# Side-chain swaps in an antibody against a BolA/IbaG protein

Our target is a BolA/IbaG family iron-sulfur metabolism protein from Sphingomonadales: MTVAQEMETLLKGAFAPSKLEIINDSAKHSGHSGDDGSGESHFTIVIESEHFSGVSRLNRQRKINGALGDIPGQRVHALAIKASAPDE

Our starting binder is an antibody Fv: VH: QVQLVQSGAEVKKPGASVKVSCKASGYTFTRHYMNWVRQAPRQGLEWMGMIDPEDGVTRYAQKFKDRVTMTRDTSTSTVYMELSSLRSEDTAVYYCARSPAVFPSPLGLDLWGQGTLVTVSS VL: DIVMTQTPLSLSVTPGQPASISCRSSESVVSKYGINFLYWYLHKPGQPPQLLIYLASNRLSGVPDRFSGSGSGTDFTLKISRVEAEDVGVYYCMQYYKLPVTFGGGTKVEIK

Co-folded model of the target and the binder:
Amino acid sequence: MTVAQEMETLLKGAFAPSKLEIINDSAKHSGHSGDDGSGESHFTIVIESEHFSGVSRLNRQRKINGALGDIPGQRVHALAIKASAPDE
Amino acid sequence: QVQLVQSGAEVKKPGASVKVSCKASGYTFTRHYMNWVRQAPRQGLEWMGMIDPEDGVTRYAQKFKDRVTMTRDTSTSTVYMELSSLRSEDTAVYYCARSPAVFPSPLGLDLWGQGTLVTVSS
Amino acid sequence: DIVMTQTPLSLSVTPGQPASISCRSSESVVSKYGINFLYWYLHKPGQPPQLLIYLASNRLSGVPDRFSGSGSGTDFTLKISRVEAEDVGVYYCMQYYKLPVTFGGGTKVEIK
């Protein structure tokens, strides 16, 4: 199972998102700081969930990073998060 | 290395209190709830409660609500569980176990401490 | 509270043979989006419990592929396709859909 597939499973479990896109940005960062050559070092997550209604931007990121277990920082070097609620 | 390390075994008399520590390392302490689960001899696993280390908010199982207190120290990445008014049936191995700081938890209890034996005998 | 009932209470298995463990919840642990908040743990003597399967059917990274989880709603199964010596211990199901978190009574797996 790829890292993207693991992240998708965890994020669906935690937030049941109405929109979820996991973009592998690793190729755009080839040869730069943080590139480990795995092809799975940099990701962008675009996620929309009712669980984010009334939740601050910082707490949304806390919840998303928490839901991903040890993936952020250990298996994925950089993770960009765009989190929204349906009412925004 | 991601780990939870608990304080050592304790022997207590009925009516006393015990305070067990659980030190987290290798991950961001405030991104996970800390849960406490115990196992009495020849019995199954029993959840006692959890604490959010970010703000110290706790949720306790009803059975323990009047006797358990969970606290944390973010400067040492340590959670404490104190159980008061001990009885012989509180003899058990007590585990700390983390879960993602989101509910419902997608990973459940994914990392456990080594356990702390608490023996309550007269 | 959601009561978790495991069967059987124990299994004695010839090495290399399959094993199957059932877990039933008193209430549904599936969300309206089809996500089952059901987990399987192995508790070996002298070690803490270890997570094997999360969200009913997903193996945690590092868990051998001989372990598989299935089921939905209230009825769940853990299967071990070929039991090995290191698989001996007590298996627990757990729900983390509603508080309080509750565990099944356990299934002891032994080699005969």

Let's walk around the site, numbering sequentially along each chain rather than by an antibody scheme. The target offers two largely helical stretches. One, from L10 to A16, meets the light chain and part of the heavy-chain loop CDR-H3. The other, from R62 to Q74, meets all three heavy-chain CDRs. Here heavy-chain D52 forms a salt bridge with target R62, heavy-chain R98 forms one with target D70, and between those target charges lie the small residues G66 and A67.

Whenever I describe a structure or an effect on binding, I mean something computed, not measured. Each trial makes one swap in the best design so far, which I call the incumbent.

## Trial 1: heavy-chain Y27K

Under heavy-chain Y27K, predicted binding is roughly preserved. This CDR-H1 tyrosine only grazes target D70. You might expect a lysine to pair with that aspartate, but it settles on no target residue. Placing opposite charges near each other does not guarantee a salt bridge. The starting design remains the incumbent.

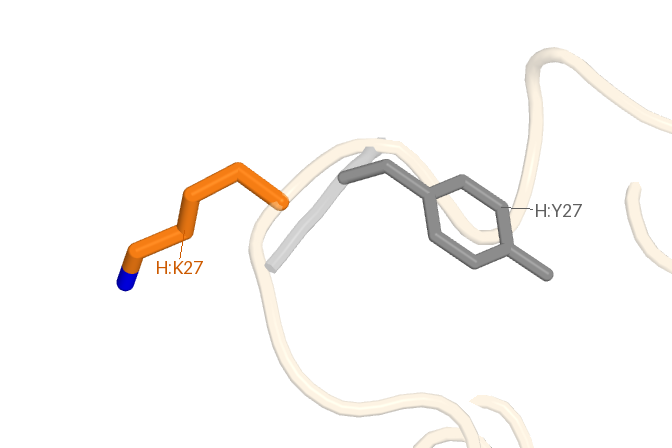
Heavy-chain Y27K, with the old binder laid onto the new pose, shows the old side chain in gray and the new in orange; target residues, blue in close-ups, are too distant to draw here. The close-ups each come from a single predicted structure, whose polar contacts are dashed; the description keeps to bonds found in a majority of the models.

## Trial 2: heavy-chain L107W

With heavy-chain L107W, the binder's hold is expected to loosen sharply. The leucine, in CDR-H3, rests against target L10, a simple hydrophobic pairing. With tryptophan, the complex cannot be modelled reliably, so we have no new contacts to trust. My inference is that the double ring is too large for the space. We keep the leucine.

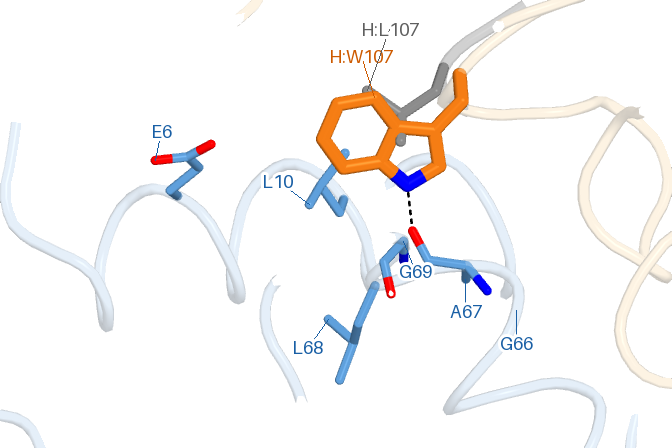
Heavy-chain L107W is shown with target E6, L10 and G66 through G69.

## Trial 3: heavy-chain P106L

Heavy-chain P106L renders the binder far less sticky in the prediction. This CDR-H3 proline touches target L10, A14 and A67, bridging both stretches of the site. The leucine variant finds no convincing way to sit on the target. Leucine is hydrophobic too, so what goes missing is probably proline's compact shape or its restraint on the backbone. The incumbent stands.

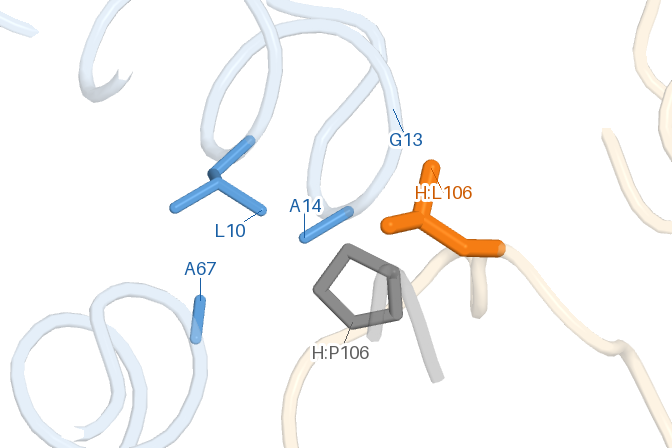
Heavy-chain P106L is shown with target L10, G13, A14 and A67.

## Trial 4: heavy-chain P104A

Between the incumbent and the heavy-chain P104A variant, the better predicted binder is the incumbent, by a wide margin. Notice that this CDR-H3 proline merely brushes target A14, yet with alanine the whole binding arrangement becomes uncertain. So faint a contact doesn't explain the loss. Perhaps the proline shapes the loop for its neighbours. It stays.

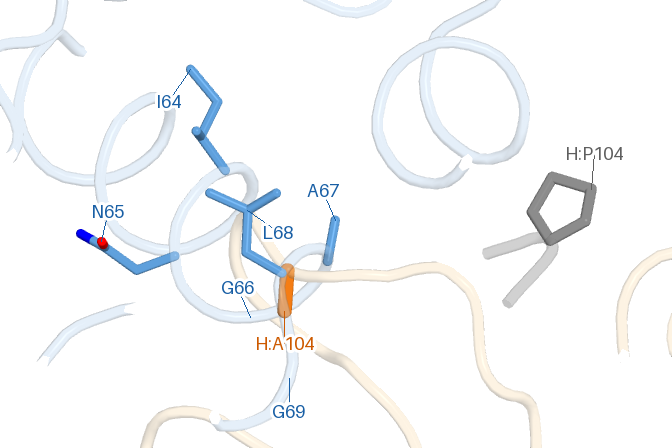
Heavy-chain P104A, with the variant laid onto the earlier design's pose, appears beside target I64 through G69.

## Trial 5: heavy-chain H32F

Under heavy-chain H32F, computed binding improves. The histidine, in CDR-H1, only skims target G66 and G69, whereas phenylalanine lies against G69. Glycine has no side chain, so it leaves the backbone open to a flat ring, and a larger, less polar ring plausibly covers that patch better. This variant becomes the incumbent.

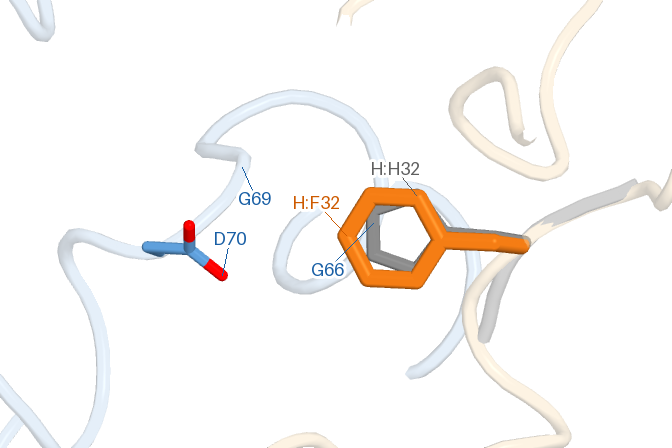
Heavy-chain H32F is shown with target G66, G69 and D70.

## Trial 6: heavy-chain A101V

Once heavy-chain A101V is present, the binder's hold is predicted to tighten. Alanine at this CDR-H3 position hardly reaches target R62 and K63. Valine presses against R62, and a backbone hydrogen bond to K63 appears. Remember that arginine carries a hydrocarbon stalk beneath its charge. A little more nonpolar bulk may use that surface and settle the loop. We carry the valine forward, along with heavy-chain F32.

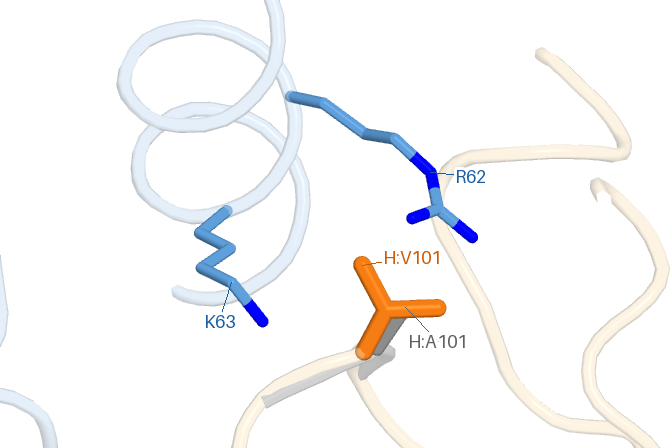
Heavy-chain A101V is shown with target R62 and K63.

## Trial 7: heavy-chain V102F

Heavy-chain V102F makes the modelled binder much less sticky toward the target. This CDR-H3 valine already nestles among target A14, F15 and K63, and with phenylalanine no dependable placement emerges. Compare the previous trial: there a slight contact has room to grow, while here the space is probably full. We keep the valine.

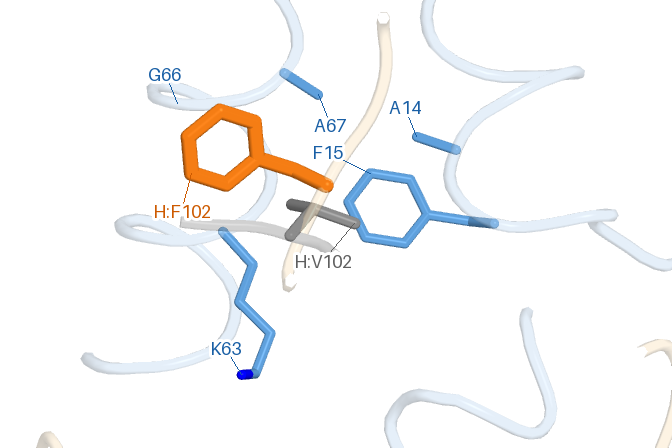
Heavy-chain V102F is shown with target A14, F15, K63, G66 and A67.

## Trial 8: light-chain I35Y

Of the incumbent and the light-chain I35Y variant, neither is clearly the better predicted binder. The CDR-L1 isoleucine touches target G13, and tyrosine extends that contact to K12. Meanwhile, light-chain Y54, in the framework, loses contact with target T9. The gain and loss may cancel, which is why we look beyond the swapped residue. The incumbent is unchanged.

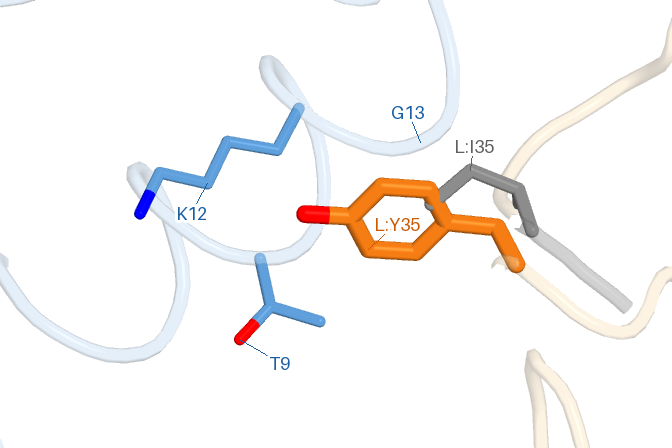
Light-chain I35Y is shown with target T9, K12 and G13.

## Trial 9: heavy-chain P100N

Under heavy-chain P100N, predicted binding is severely impaired. The CDR-H3 proline sits against target G66 and A67. Asparagine instead makes a hydrogen bond to the G66 backbone, and heavy-chain R31 gains one to the backbone of target P72.

Now consider the cost. Heavy-chain V101 loses its backbone hydrogen bond to target K63, heavy-chain V102 leaves target A14, and heavy-chain V2 leaves target D70. I read this as a shifted fit that the new hydrogen bonds cannot pay for. We keep the proline.

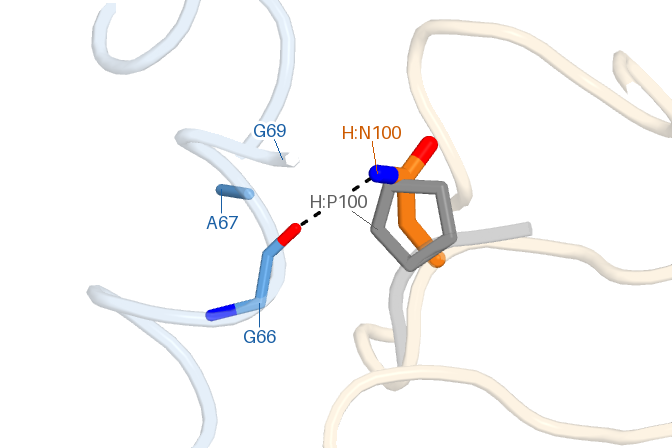
Heavy-chain P100N is shown with target G66, A67 and G69.

## Trial 10: heavy-chain F32V

With heavy-chain F32V in place, the computed hold loosens greatly. The ring's contact with target G69 disappears, and valine finds no lasting partner. Heavy-chain R31 picks up target G66, but heavy-chain V101 loses its backbone hydrogen bond to target K63. Apparently being hydrophobic is not enough when the side chain falls short of the surface. Phenylalanine stays.

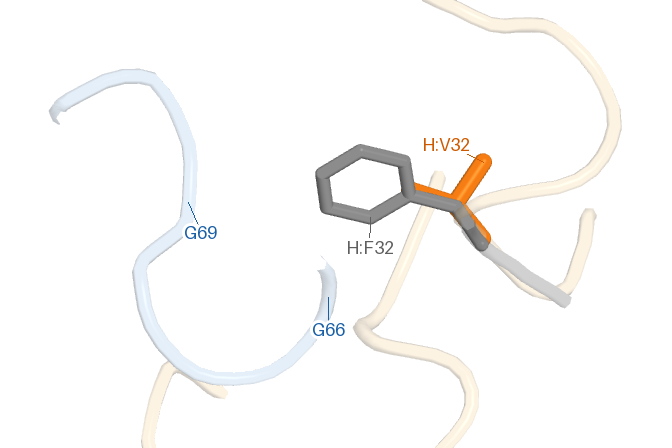
Heavy-chain F32V is shown with target G66 and G69.

## Trial 11: heavy-chain F32T

Heavy-chain F32T is predicted to leave the binder far less sticky. Threonine also gives up target G69 and makes no consistent contact of its own. It has about the shape of valine but carries a hydroxyl, so their shared result points to lost reach and ring surface more than to polarity. The incumbent stands.

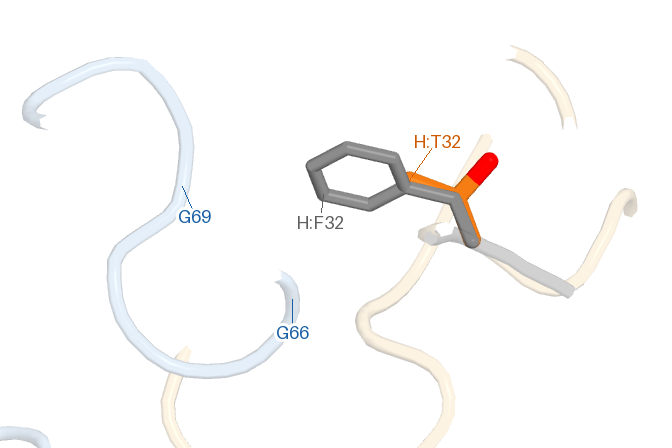
Heavy-chain F32T is shown with target G66 and G69.

## Trial 12: heavy-chain E54V

Set the heavy-chain E54V variant beside the incumbent, and neither has a clear edge in predicted binding. The CDR-H2 glutamate leans on target R62 without forming a salt bridge, and valine leans on the same residue. The charge seems dispensable, perhaps because heavy-chain D52 already pairs with that arginine. We retain the glutamate.

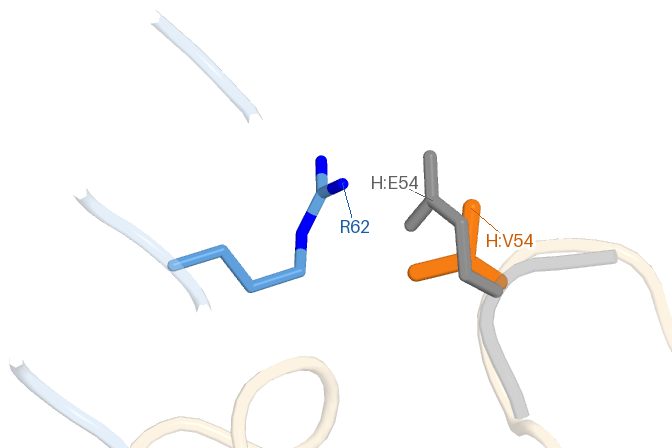
Heavy-chain E54V is shown with target R62.

## Trial 13: heavy-chain R31Y

Under heavy-chain R31Y, modelled binding improves. The CDR-H1 arginine contacts target N65, and tyrosine covers both N65 and R62. An aromatic ring can lie along an arginine, and the swap also removes a positive charge near a positive target residue. Either could help. The improvement comes even though heavy-chain P106 loses target L10 and light-chain Y54 loses target T9. This variant becomes the incumbent.

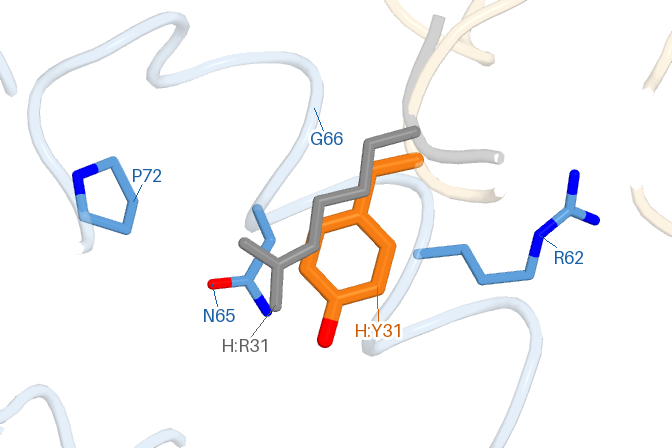
Heavy-chain R31Y is shown with target R62, N65, G66 and P72.

## Trial 14: heavy-chain P106F

Given heavy-chain P106F, the hold is expected to loosen drastically. In the incumbent, the proline rests on target A14 and A67. With phenylalanine, the binder's position is too uncertain to interpret. Both an aliphatic and an aromatic replacement now fare badly, which suggests that this spot suits a compact, rigid residue. We keep the proline.

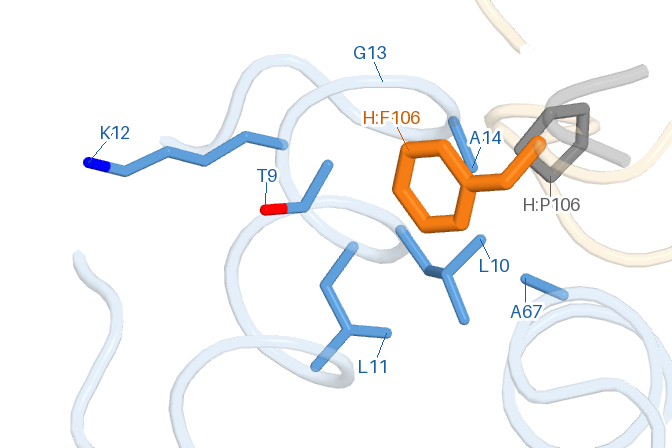
Heavy-chain P106F, with the variant laid onto the earlier design's pose, appears beside target T9 through A14 and A67.

## Trial 15: heavy-chain E54D

Heavy-chain E54D leaves the binder about as sticky as before, by prediction. Aspartate keeps glutamate's contact with target R62 and adds a salt bridge to it. Why no benefit? Possibly the cost of pulling water from the charges offsets their attraction. Glutamate, valine and aspartate all perform alike here, and the incumbent stays.

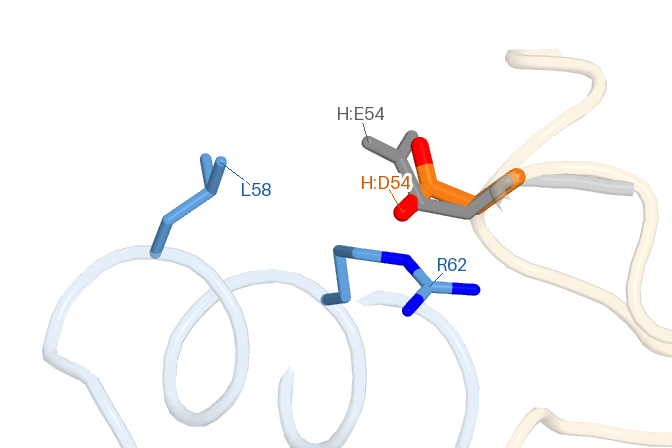
Heavy-chain E54D is shown with target L58 and R62.

## Heavy-chain R31Y+H32F+A101V

The best design overall carries heavy-chain R31Y+H32F+A101V, with the light chain unchanged. It is predicted to bind far better than the start, and its interface is modelled with confidence.

Here is its sequence: VH: QVQLVQSGAEVKKPGASVKVSCKASGYTFTYFYMNWVRQAPRQGLEWMGMIDPEDGVTRYAQKFKDRVTMTRDTSTSTVYMELSSLRSEDTAVYYCARSPVVFPSPLGLDLWGQGTLVTVSS VL: DIVMTQTPLSLSVTPGQPASISCRSSESVVSKYGINFLYWYLHKPGQPPQLLIYLASNRLSGVPDRFSGSGSGTDFTLKISRVEAEDVGVYYCMQYYKLPVTFGGGTKVEIK

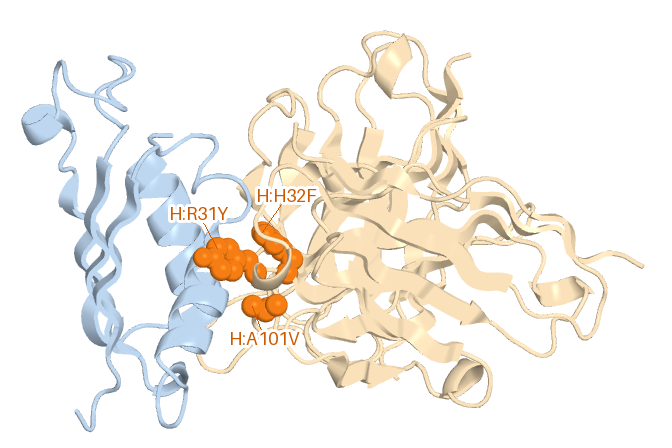
The whole final complex shows the target in pale blue, the binder in pale orange and the side chains that differ from the start as orange spheres.

So what does this target want? In CDR-H1, the predictions favor aromatic rings: heavy-chain Y31 against target R62 and N65, and heavy-chain F32 over target G66 and G69. In CDR-H3, they favor modestly sized nonpolar side chains: heavy-chain V101 beside target R62 and K63, heavy-chain V102 among target A14, F15, K63 and A67, and heavy-chain L107 on target L10. They also favor keeping heavy-chain P100, P104 and P106, probably for loop shape as well as contact.

The salt bridges from heavy-chain D52 and R98 to target R62 and D70 persist, though no trial tests them. Heavy-chain positions 27 and 54 and light-chain position 35 tolerate the swaps tried, without clear gain.

The predictions argue against enlarging heavy-chain positions 102, 106 and 107, replacing those CDR-H3 prolines, or putting a short side chain at heavy-chain position 32. On this surface they favor a close fit, and an added hydrogen bond or salt bridge is no assurance of a better design.